# A nanobody on the helices of a sorghum protein

A glycine lies partway along a helix, a position with no side chain between a histidine and a run of hydrophobic residues. It marks the site examined here, on a reverse transcriptase zinc-binding domain-containing protein from Sorghum bicolor. All structures and binding effects below come from computation, not from laboratory measurement.

The target: MYHLFFICPFSQACWNFVGITWNLNLPHLGMIIDTRISFGNPVFMEVLITACRSIWCHRNNLIFDGKTCSLANWKAHFKHEFGLICIKSKPSRIDSLLLWLKSIS

The starting nanobody, numbered sequentially rather than by an antibody scheme: QVQLQESGGGLVQAGGSLRVSCAASGRTSSIQIMAWFRQAPGKEREFLAAMHKDGRAEYGDSVRGRFTISRDYAKNSVDLQLDGLRPEDTAVYYCAALSFDNNYDNPGPKIYWGQGTQVTVSS

The glycine is the target's G83, and its helix runs through K79, H80, E81, L84, C86, I87 and K88. A second target helix contributes I94, L98, L101 and K102. Every swap is in the binder, and each design is made from and compared with the baseline, the best design so far.

## F100→D/I111→F

Both positions lie in CDR3. F100 rests on the target's L101, and I111 on its C86, I87 and L98. When you put F100→D/I111→F into the binder, predicted affinity falls steeply. No reliable bound arrangement emerges. A charge beside leucine or a bulky ring at 111 could each be responsible.

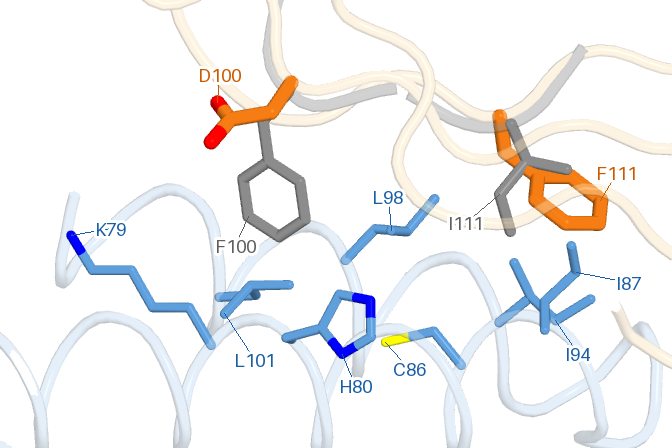
F100→D/I111→F overlaid on the earlier pose near target C86, I87 and L101, with old side chains gray, new ones orange and target residues blue. Throughout, dashed lines are the polar contacts of just the one model drawn; a bond that most other predictions lack is treated as absent in the text.

## L98→F

The binder's L98, in CDR3, lies against the target's G83. In this binder, L98→F boosts predicted binding. The ring keeps G83 and also reaches the target's L101. Glycine leaves the helix backbone exposed, and a flat ring probably covers it well while bridging to the second helix. This design becomes the baseline.

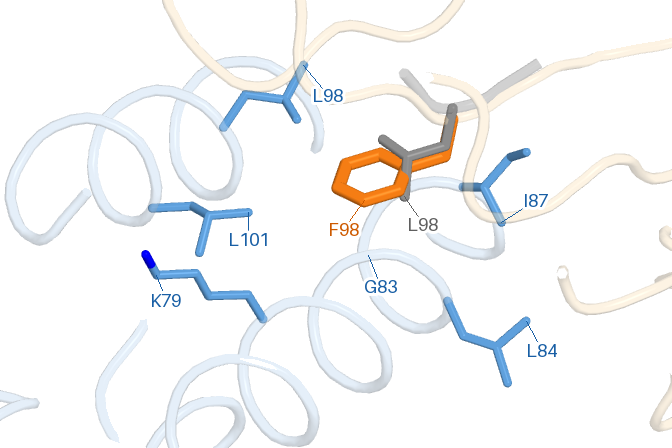
L98→F among target G83, I87 and L101.

## R56→K/P107→D

R56 in CDR2 forms a salt bridge with the target's E81, while P107 in CDR3 grazes its K102. Versus the baseline, R56→K/P107→D is predicted to bind worse. Neither new residue holds a lasting contact. Lysine keeps the charge but may lack arginine's reach, and losing proline may loosen the loop.

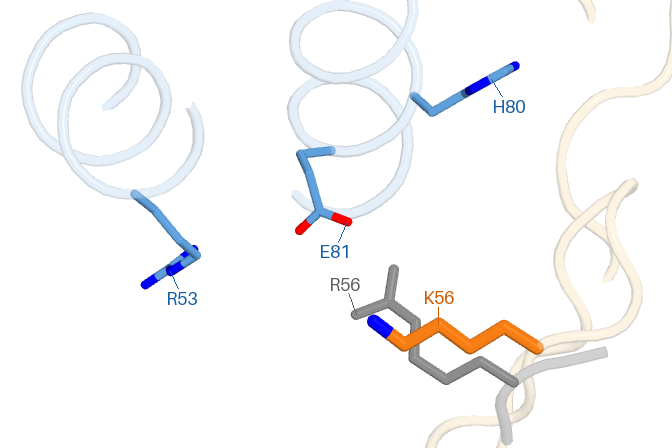
R56→K near target H80 and E81.

## A35→V/K53→W

A35 in CDR1 only brushes the target's I87, and K53 in CDR2 only brushes its H80. Adding A35→V/K53→W should make binding tighter. Valine now packs against I87 and tryptophan against H80. The binder's Q32 gains a hydrogen bond to H80, and its framework residues F37 and R45 meet K88 and P91, though some other packing is lost. Closing loose gaps is the likely benefit, with the credit undivided. Both swaps enter the baseline.

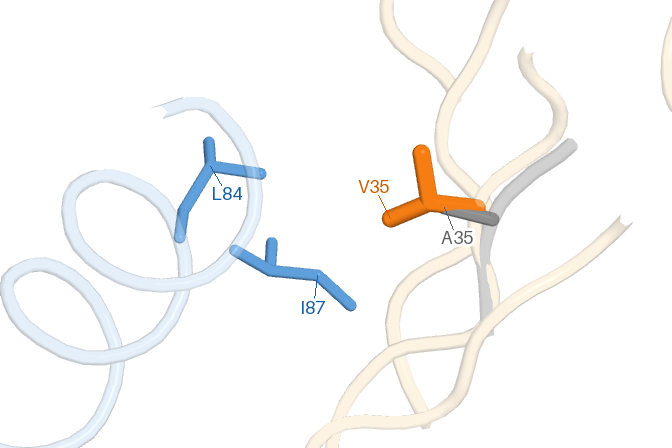
A35→V beside target L84 and I87.

## A97→P/F98→L

In CDR3, A97 has a marginal contact with the target's I87, and F98 spans G83 and L101. Computed for A97→P/F98→L: much weaker binding. Proline makes no stable contact, leucine touches G83 and I87 but not L101, and the binder's H52 lets go of H80. Undoing the earlier gain at 98 probably hurts, and proline may also distort the base of the loop.

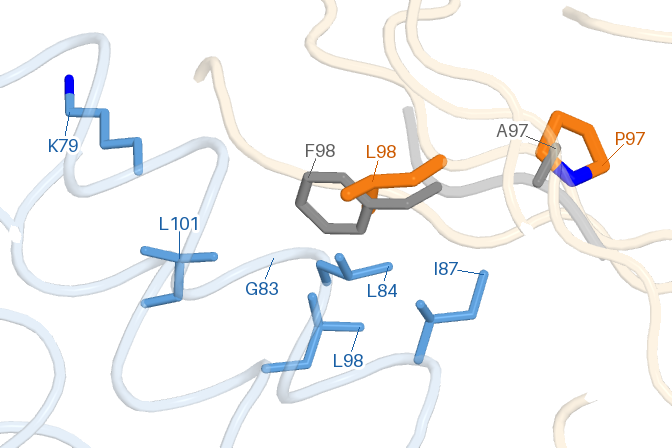
A97→P/F98→L near target G83, I87 and L101.

## F98→Y/I111→F

F98 covers the target's G83 and L101, while I111 sits against C86, I87 and L98. Relative to the baseline, F98→Y/I111→F sharply lowers predicted affinity. Tyrosine adds a hydrogen bond to the backbone of the target's K79, and F111 additionally reaches I94, but the binder's F100 loses L101 and R45 loses P91. The larger side chains may displace their neighbours, although neither is tested alone.

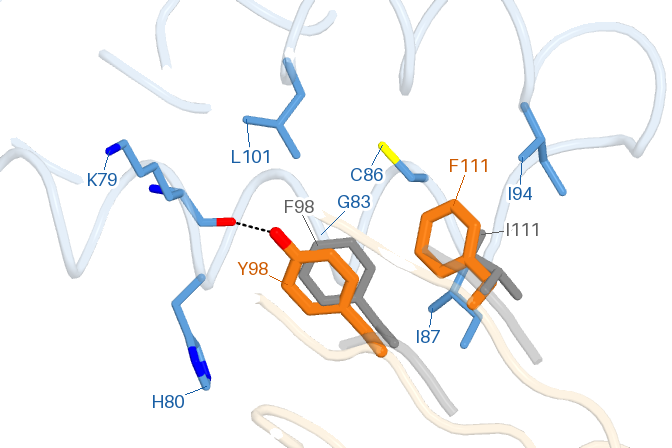
F98→Y/I111→F among target K79, G83, C86, I87 and I94.

## Q32→Y

Q32 in CDR1 hydrogen-bonds to the target's H80. With Q32→Y in the binder, predicted affinity falls. Tyrosine packs against H80 instead, and the binder's W53 picks up a hydrogen bond to it. A slim, flexible amide may fit this well-occupied spot better than another ring.

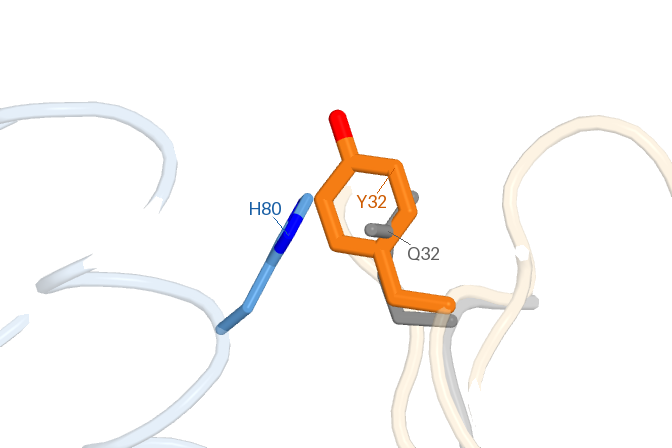
Q32→Y beside target H80.

## F100→Y/P109→R

F100 touches the target's K79 and L101, and P109, also in CDR3, touches L101 and K102. In this binder, F100→Y/P109→R greatly reduces predicted binding. The complex has no dependable pose. Arginine would bring a positive charge close to K102 and remove a backbone restraint, but this design cannot separate the swaps.

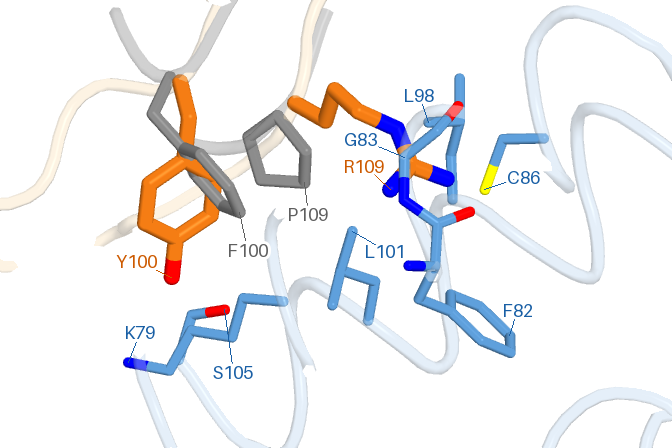
F100→Y/P109→R overlaid on the earlier pose near target K79, L101 and K102's helix-mate L98.

## F100→Y

Here F100, lying against the target's K79 and L101, changes alone. Versus the baseline, F100→Y is expected to bind about equally well. The ring retains both partners, so the hydroxyl seems tolerated. This points to P109→R, alone or in combination, as the previous design's problem. The Q32 hydrogen bond to H80 also disappears without evident cost. The baseline keeps F100.

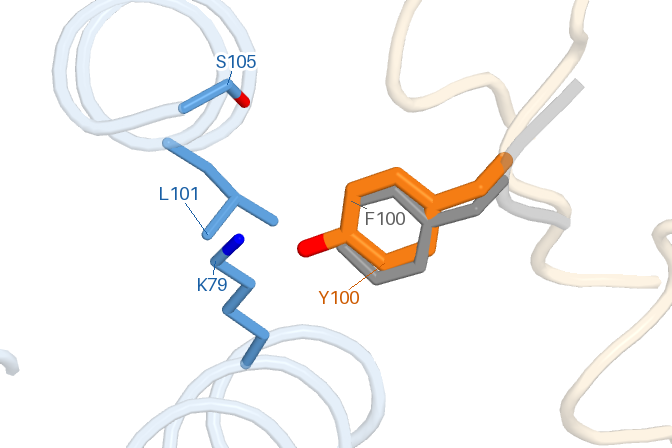
F100→Y near target K79, L101 and S105.

## W53→H

W53 in CDR2 leans on the target's H80. Putting W53→H into the binder should make binding little different. The smaller ring hardly reaches H80, so this packing appears dispensable. That hints that V35 supplied much of the earlier paired gain, without proving it. The baseline keeps W53.

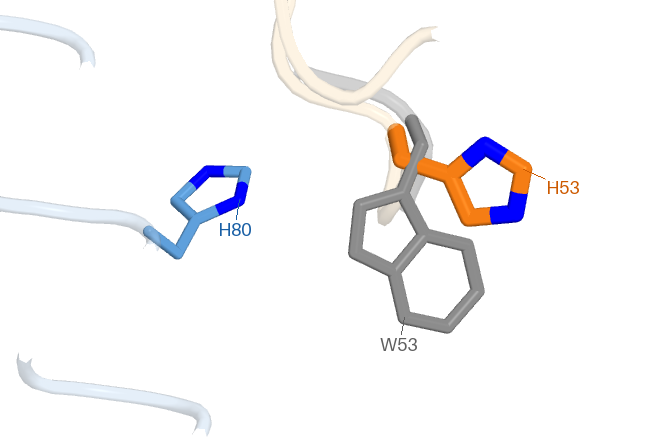
W53→H beside target H80.

## R56→H/N106→S

R56 pairs with the target's E81, and N106 in CDR3 skims its K102. Computed for R56→H/N106→S: weaker binding. Neither replacement keeps a steady contact. Histidine is shorter than arginine and mostly uncharged. Both designs that replace R56 lose the salt bridge and fare worse, which suggests it matters, though each carries a second swap.

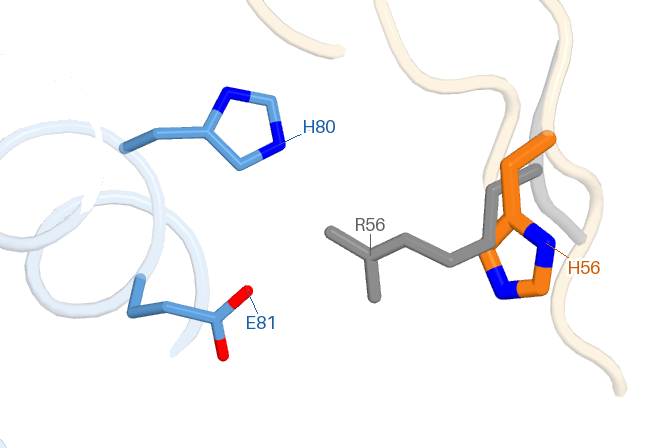
R56→H near target H80 and E81.

## F98→T

F98 bridges the target's G83 and L101. Measured against the baseline's prediction, F98→T lowers affinity by a wide margin. Threonine touches G83 and I87 but falls short of L101. A small, polar side chain probably leaves the hydrophobic surface around the glycine poorly covered.

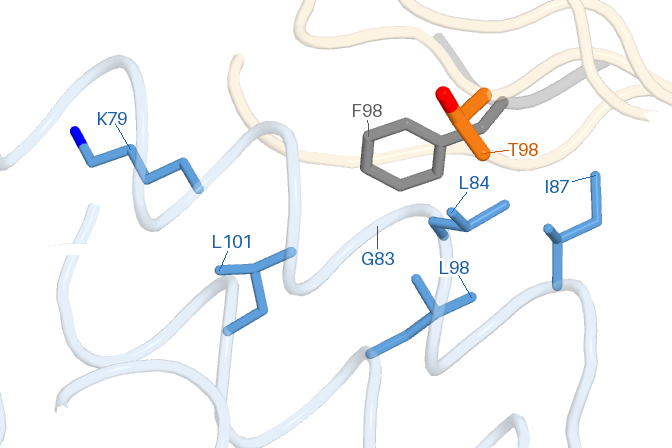
F98→T among target G83, I87 and L101.

## V35→I

V35 in CDR1 sits against the target's I87. When you put V35→I into the binder, predicted affinity falls. Isoleucine still meets I87, but the binder's Q32 loses its hydrogen bond to H80 and R45 loses P91. An extra carbon in a snug space may nudge the whole binder aside.

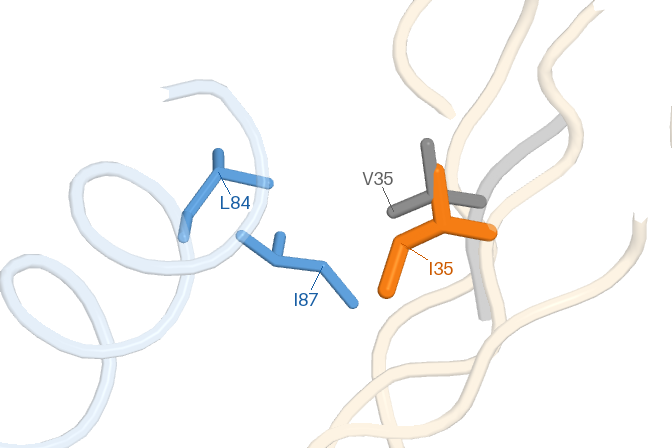
V35→I beside target L84 and I87.

## P109→A/I111→L

P109 contacts the target's L101 and K102, and I111 contacts C86, I87 and L98. In this binder, P109→A/I111→L strongly reduces predicted binding. Alanine keeps only L101. Leucine retains the old partners and adds I94, while the binder's A96 loses I87 and contacts shift elsewhere. Lost proline rigidity or altered branching at 111 could each unsettle CDR3.

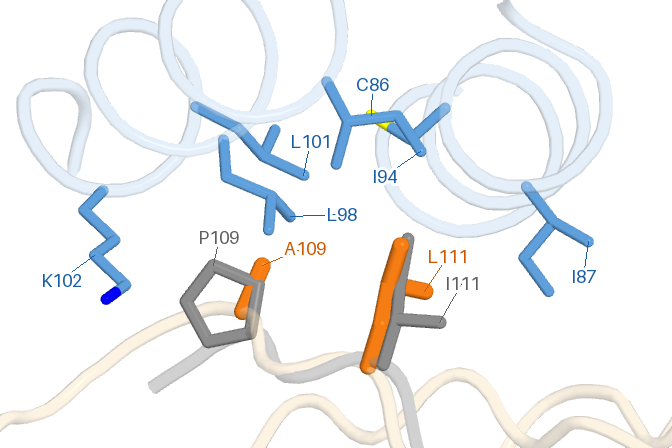
P109→A/I111→L near target C86, I87, L98, L101 and K102.

## F98→W

F98 lies over the target's G83 and reaches L101. Versus the baseline, F98→W is predicted to bind far worse. Tryptophan keeps both and extends to the target's C86 and L98, but the binder's I111 loses its hold on that leucine. The double ring seems too large, gaining contact at a neighbour's expense.

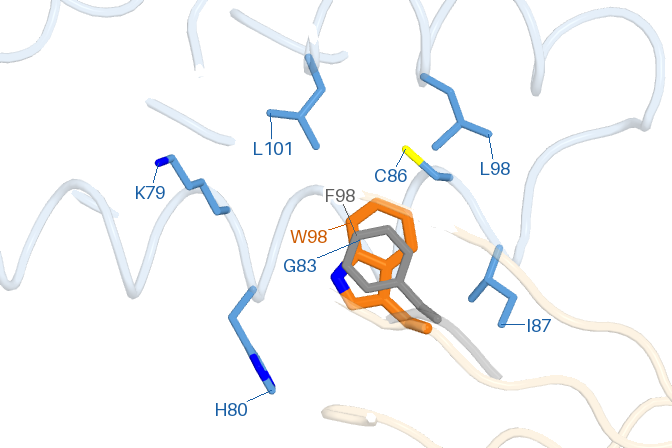
F98→W among target G83, C86, L98 and L101.

## E58→A/F100→I

E58 in CDR2 lightly touches the target's L84, and F100 rests on K79 and L101. Adding E58→A/F100→I should make binding much weaker. The modelled binder adopts a different pose, with A58 on the target's R36 and I37, and I100 on its N25 and L26. Losing the ring at 100 may undermine the original fit, but the contacts do not establish which swap causes the move.

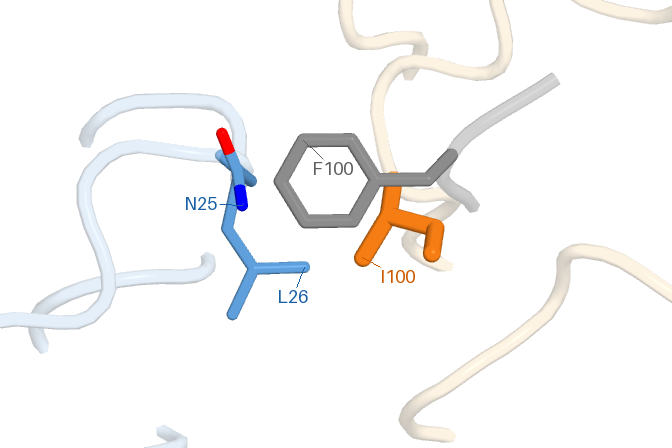
F100→I near target N25 and L26, with the old binder overlaid on the new pose.

## What this target wants

The best design carries A35→V/K53→W/L98→F. It is predicted to bind far better than the start, with a confidently modelled interface.

Its sequence: QVQLQESGGGLVQAGGSLRVSCAASGRTSSIQIMVWFRQAPGKEREFLAAMHWDGRAEYGDSVRGRFTISRDYAKNSVDLQLDGLRPEDTAVYYCAAFSFDNNYDNPGPKIYWGQGTQVTVSS

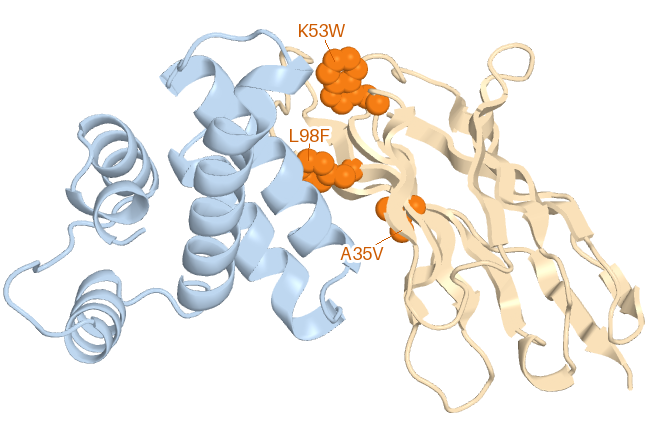
The final complex, with the target pale blue, the binder pale orange and the side chains changed from the start as orange spheres.

The predictions favor a closely fitted hydrophobic centre. Binder position 98 does best with phenylalanine, spanning the target's G83 and L101; leucine and threonine fall short, and tryptophan appears to crowd. The target's I87 is surrounded by the binder's V35, F37, A96 and I111, and valine suits 35 better than isoleucine. At 100, either phenylalanine or tyrosine serves against K79 and L101.

Around this centre, the predictions favor keeping the binder's R56 opposite E81, and Q32, I33 and H52 around H80, while 53 accepts tryptophan or histidine. P109 and I111 are also best retained, although the evidence for them, as for R56, comes only from paired swaps. The things to avoid are extra bulk in filled spaces, new charges beside the hydrophobic patch, and added contacts that dislodge existing ones.